Biochemist: The target is a bacterial VOC domain-containing protein.

Target sequence: MGAHVIHFEVVGKDGPALQSFYSKVFDWTLDTNNPGGYGMYRPGDGEGIAGGIGASQDGGPGHVTFYVHAEDPEATLRRVEAAGGRVLMPLTEIAPETTIALFADPEGHVVGLM

Starting minibinder: MSEEERVEKMVKILENMIKHSAGNPEVMDIVMPLMIIAAKFFSKEERKKIYEKLMKFLDSSDFDEEFKEKYRKFLKKVFNN

Co-folded model of the target and the binder:
């Protein structure tokens, strides 16, 4: 049984331009009602994968990444390391009732686990 | 959970994410948008309390000054607006 991708992020230099691009190309409605104007995409009727599109906040180039849901995240992180990945951030609460971890695959791509 | 408890818990969460960012620009890049998402769930007054506590945390820490300045600018924009 394979785990599911449940969230994605597209972060770059010009957040509003990226948000406009994805909205025009895919007819997405992005919710930017937050202090940073980060664009939240939610698929209709619960099908598809939710995500966010916005600006890099630290002056860097941004990222494109995704989050995989794991029933046993601690075991999954051990498998990540055994398979040649590296844990960048252990399971960490990021909001009430929301916990994630971050790892790098063997080529250094950062992927989230939740 | 009371408002005070929720604010204190979020401060600890944010402190921990900041700590994980140190020496890890890839982590910083990813967690900053997540902090923006989290900030949505707090009132302007609650965000200001969070901001003030995080400034004290940064001021008392021994992180690199360039790293701290990046977070000061970011936190002001998101939590003290």

Structural biologist: All structures and effects here come from computation, not from experiment.

Biochemist: Binder D29, in helix 2, touches target G62 and hydrogen-bonds to H63, close to the like-charged D58. Is D29M predicted to be beneficial, detrimental or neutral?

Structural biologist: Detrimental. Methionine still lies against G62 and H63, but the hydrogen bond is gone. That polar contact may be worth more than relief from charge repulsion.

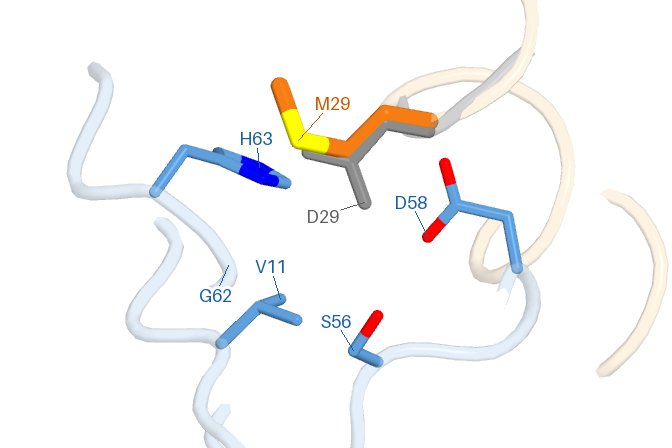
D29M near target G62 and H63, with the old side chain gray, the new one orange and target residues blue. In every panel, a dashed line is a polar contact in that particular model; the text goes by what most predictions agree on, which may be fewer bonds.

Biochemist: Binder K40 forms a salt bridge with target D31 and touches N33 and N34. How does K40E fare against the template, our best design so far?

Structural biologist: Worse, in the predictions. Glutamate only grazes target N33, N34 and P35. Reversing the charge removes the bridge and probably makes D31 an unfavorable neighbor.

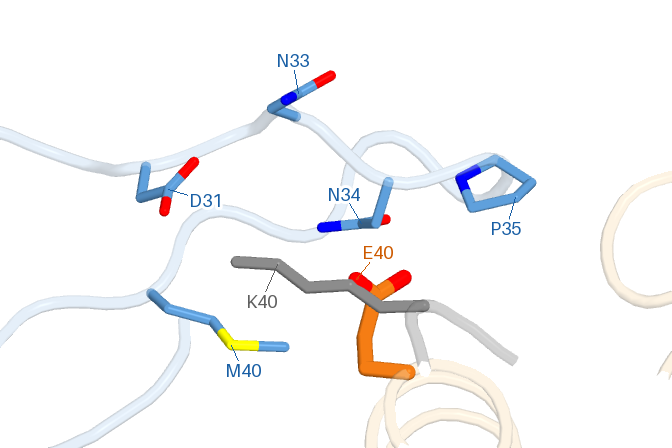
K40E with target D31, N33, N34 and P35.

Biochemist: The next mutant pairs D29H with M32T. Binder D29 bonds to target H63, while M32 rests on Q57 and D58. A help, a hindrance or neither?

Structural biologist: A large predicted hindrance. Histidine hydrogen-bonds to D58 but leaves H63, and the shorter threonine reaches only Q57. Either loss could be responsible.

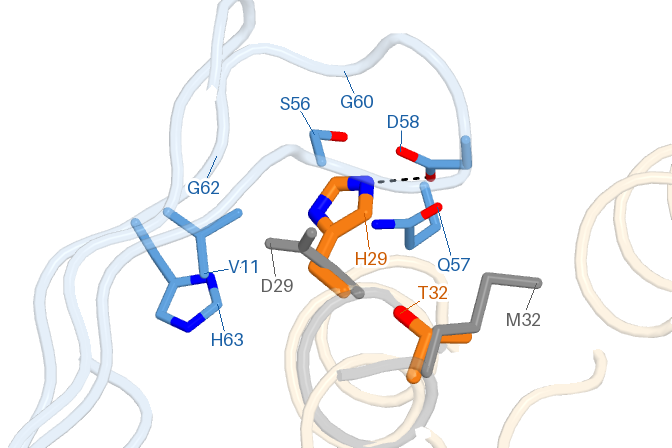
D29H and M32T with target Q57, D58 and H63.

Biochemist: Is binding expected to be gained or reduced with M32H and K70N? Binder M32 meets target Q57 and D58, and K70, in helix 4, just brushes D58.

Structural biologist: Greatly reduced, by prediction. Asparagine gains a hydrogen bond to D58, while histidine keeps only Q57. A rigid ring may fit this loop less well than flexible methionine, though the replacements can't be judged separately.

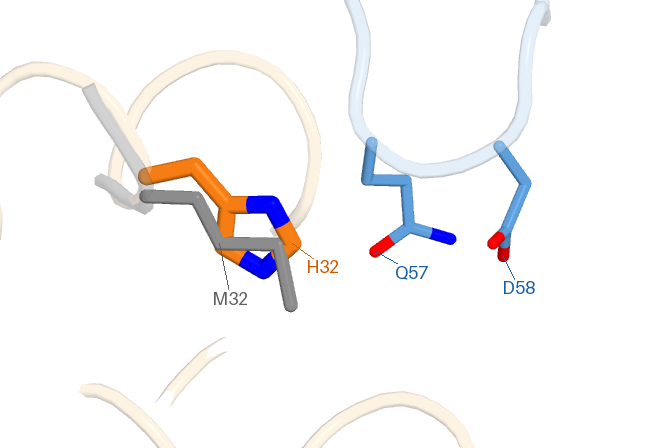
M32H with target Q57 and D58.

Biochemist: Binder I13, in helix 1, lies on target E93, I94 and A95, and I30 sits against H63, L102 and V110. What label do I13L and I30A get together?

Structural biologist: Predicted detrimental. Leucine retains only E93, and alanine only L102. Both pull back from nonpolar surface on the target's strands, which plausibly costs hydrophobic burial.

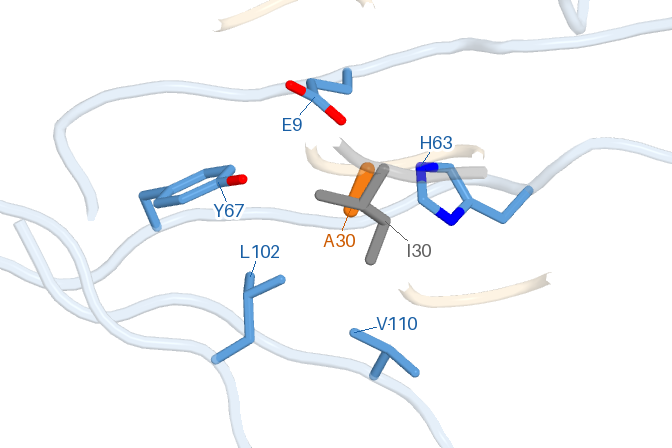
I30A with target H63, L102 and V110.

Biochemist: Binder R47, in helix 3, touches target P35, and K77 hydrogen-bonds to Q57. How does a mutant with R47K and K77E fare?

Structural biologist: It is predicted to fare far worse. The new lysine finds no stable partner, and glutamate merely skims P35. Both original contacts vanish, and the added negative charge may also suit this acidic face poorly.

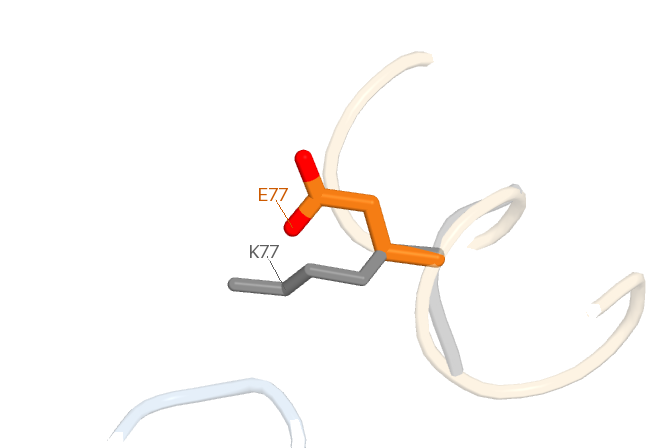
K77E, with the old binder laid onto the new pose and no target residue close enough to draw.

Biochemist: Binder N16 makes only glancing contact with target T92. Your verdict on N16M?

Structural biologist: A hindrance, as modelled. Methionine does settle against T92, but elsewhere binder I13 loses target A95 and V27 loses L102. Other contacts appear, so the cause is unclear.

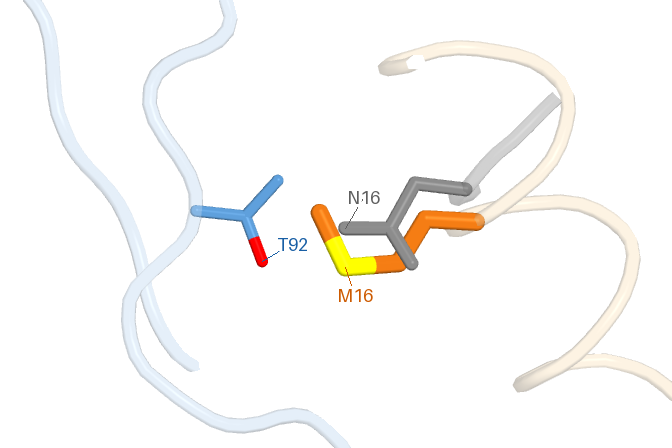
N16M beside target T92.

Biochemist: Binder P25, early in helix 2, hardly reaches target D58. Is predicted binding gained or reduced with P25L?

Structural biologist: Reduced. Leucine makes no better contact. Proline often suits the first turn of a helix, so its value may lie in shaping the binder.

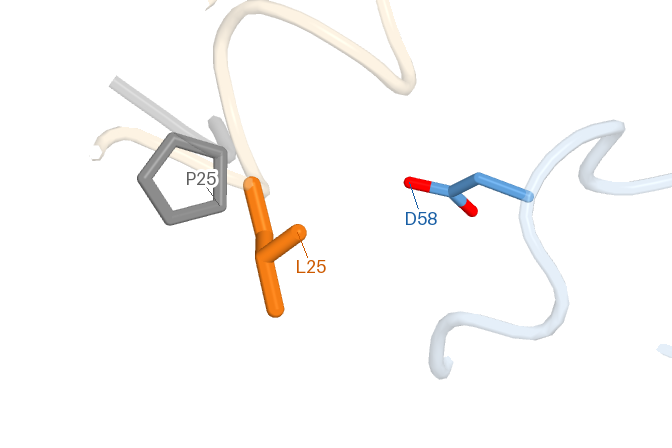
P25L beside target D58.

Biochemist: Binder F41, in helix 2, has no lasting contact with the target. How would you label F41Y?

Structural biologist: Beneficial, by prediction, so it enters the template. Tyrosine adds a hydroxyl to the ring but has no consistent target partner either, leaving the gain unexplained.

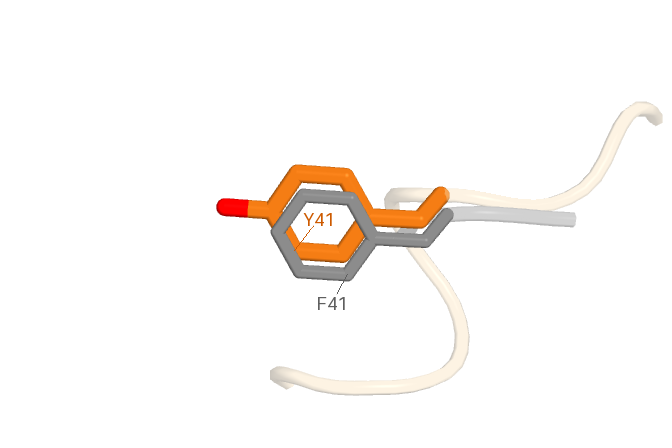
F41Y, with no target residue close enough to draw.

Biochemist: Next come M10Y and P33R. Binder M10 grazes target A95 and P96, and P33 rests on Y38. How does that mutant compare?

Structural biologist: It fares better in the predictions, and both replacements are carried forward. Tyrosine hydrogen-bonds to target E93 and covers I94 and A95, which binder I13 gives up. Arginine keeps Y38 and adds a salt bridge to target E9. Each combines packing with a polar partner, and removing a mid-helix proline may help too, but the credit can't be divided.

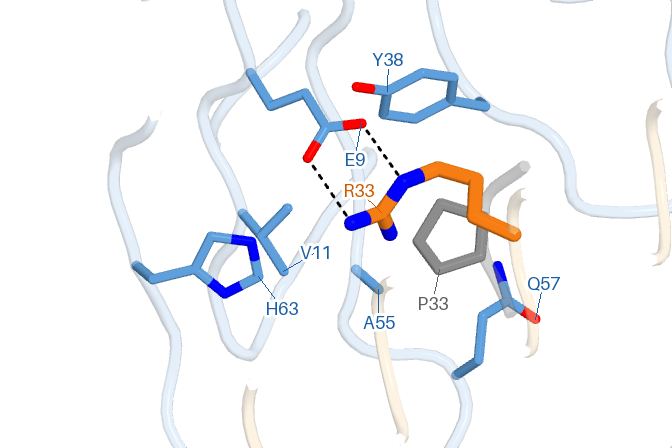
P33R with target E9 and Y38.

Biochemist: In this template, binder M17 touches target M89, T92 and I94, while M32 touches Q57. Do M17E and M32H together help or hinder?

Structural biologist: They are predicted to hinder severely. Histidine keeps Q57, but glutamate holds only T92. A charge is probably unwelcome beside nonpolar M89 and I94, although M32H also appeared in an earlier poor mutant and may share the blame.

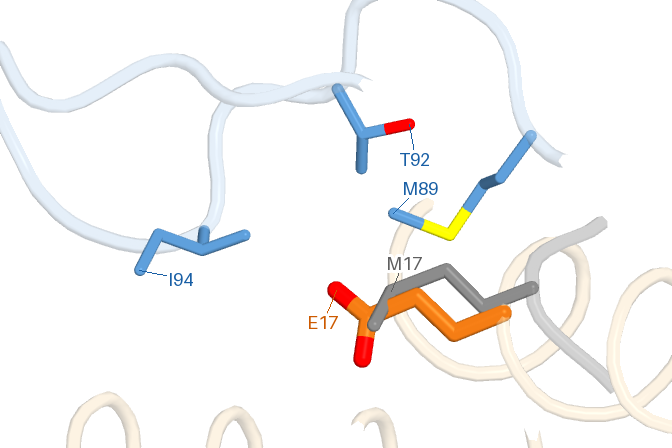
M17E with target M89, T92 and I94.

Biochemist: Binder K70 now lies against target D58. Is binding gained or reduced with K70R?

Structural biologist: Neither; it is predicted to be about unchanged, so lysine stays. Arginine forms a salt bridge with D58, while binder R33 loses its bridge to target E9. The two effects may cancel.

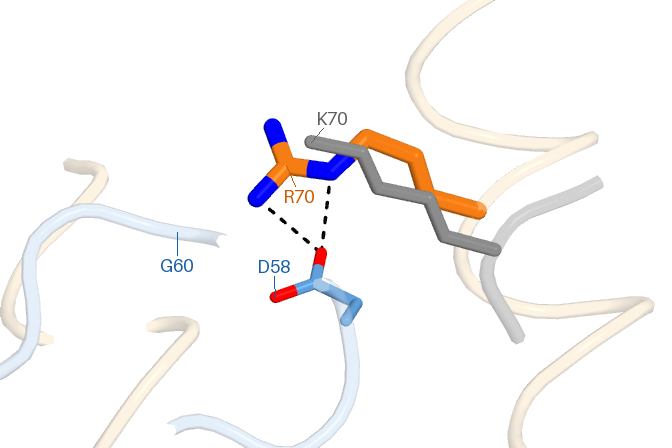
K70R with target D58 and G60.

Biochemist: And which label fits M32R, where the binder's methionine rests on target Q57?

Structural biologist: Neutral, as computed, and methionine remains. Arginine keeps Q57 and adds a salt bridge to D58. Its long, flexible chain seems an adequate substitute, but the charge pair may barely repay the cost of shedding water.

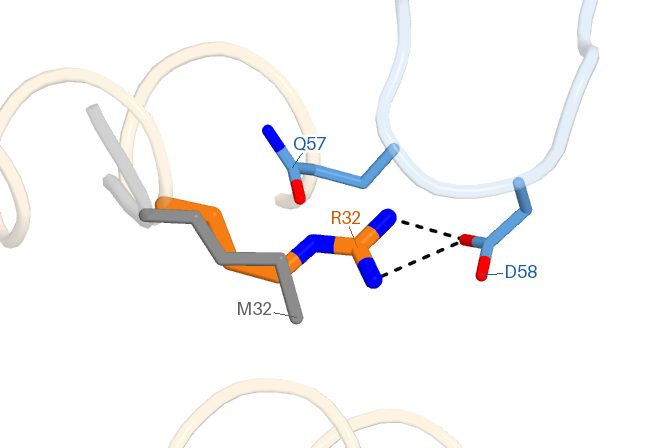
M32R with target Q57 and D58.

Biochemist: Binder I30 currently contacts target L102, and K70 contacts D58. How do I30L and K70Y fare together?

Structural biologist: Far worse, the predictions say. Leucine touches H63 and V110 as well as L102, and tyrosine stays against D58. The contacts don't explain so large a drop, though losing the positive charge beside D58 could contribute.

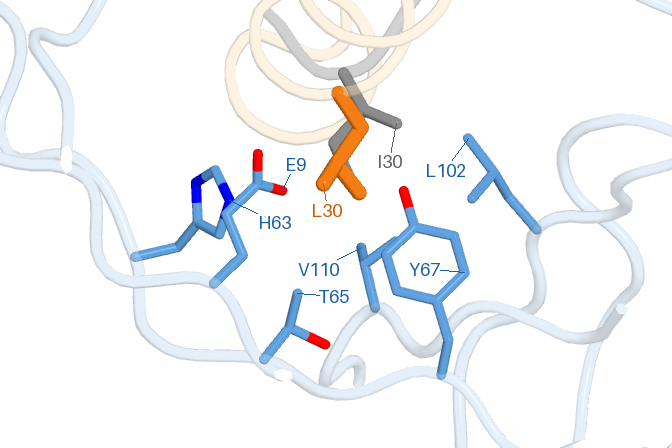
I30L with target H63, L102 and V110.

Biochemist: Binder H20 touches target M89 and P90 and hydrogen-bonds to the backbone of L88, while E26 lies on H63 and V110. What is your verdict on H20Y with E26V?

Structural biologist: A predicted help, and both join the template. Tyrosine keeps M89 and P90 without the hydrogen bond, and valine keeps H63 and V110. A larger ring and an uncharged side chain probably suit these largely nonpolar patches, though neither replacement is seen alone.

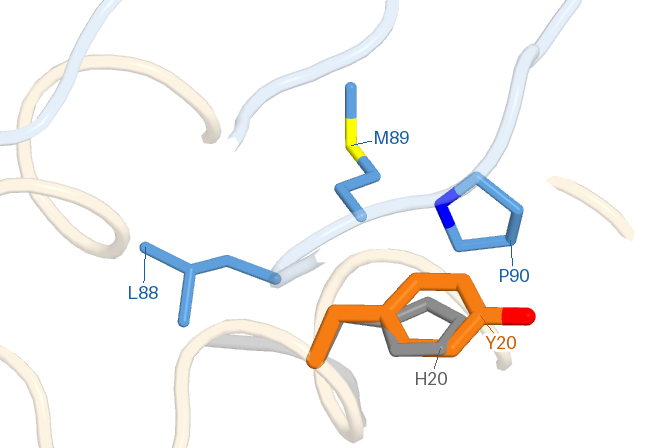
H20Y with target L88, M89 and P90.

Biochemist: Binder K9 forms a salt bridge with target E93, and I30 touches L102. Is binding gained or reduced with K9T and I30L?

Structural biologist: Predicted binding is reduced. Threonine has no regular contact, and binder Y10 also loses its hydrogen bond to E93. Leucine adds H63, but binder V27 slips off L102. Losing the polar links to E93 is a plausible cause, yet both mutants containing I30L do poorly.

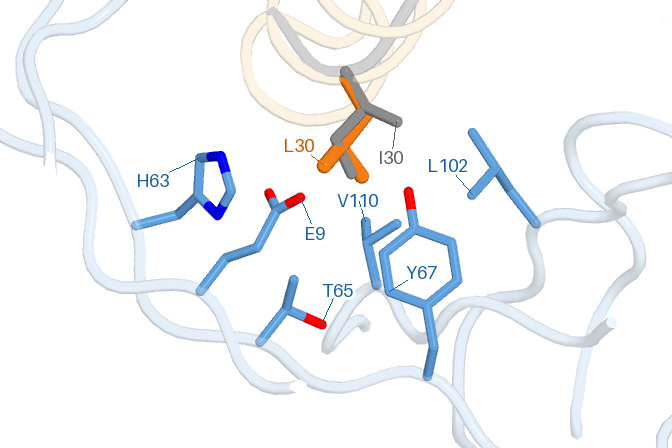
I30L near target H63 and L102.

Biochemist: Which design comes out best overall?

Structural biologist: The one carrying M10Y, H20Y, E26V, P33R and F41Y. It is predicted to bind far better than the start, with a confidently modelled interface.

Final sequence: MSEEERVEKYVKILENMIKYSAGNPVVMDIVMRLMIIAAKYFSKEERKKIYEKLMKFLDSSDFDEEFKEKYRKFLKKVFNN

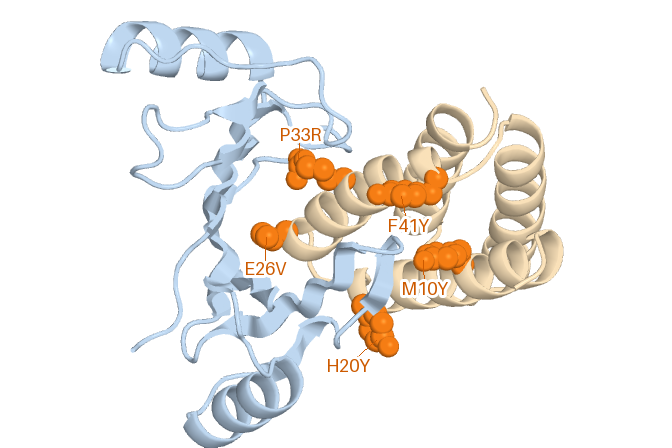
The whole final complex, with the target pale blue, the binder pale orange and side chains that differ from the start as orange spheres.

Biochemist: So what does this target want from a binder?

Structural biologist: The predictions favor nonpolar and aromatic side chains over its strands and adjoining prolines. In helix 1, binder Y10, M17 and Y20 cover parts of the target stretch from M89 to A95. In helix 2, V26, V27 and I30 share target L88, L102 and V110, while L34 and I37 meet I94. Binder Y41 reaches A95 and P96 in the final model.

They also favor positive charges opposite the target's acids: binder K9 with E93, R33 with E9, and K70 with D58. Near target Q57, they prefer aspartate at binder position 29, where it hydrogen-bonds to the backbone, and a long, flexible side chain at 32.

They disfavor replacing binder D29 or P25 with the hydrophobic residues tried, and reversing the charge at K40. Glutamate at 17 or 77, histidine or threonine at 32, and alanine or leucine at 30 are also suspect, though seen only in pairs. An extra contact or salt bridge does not by itself guarantee better predicted binding.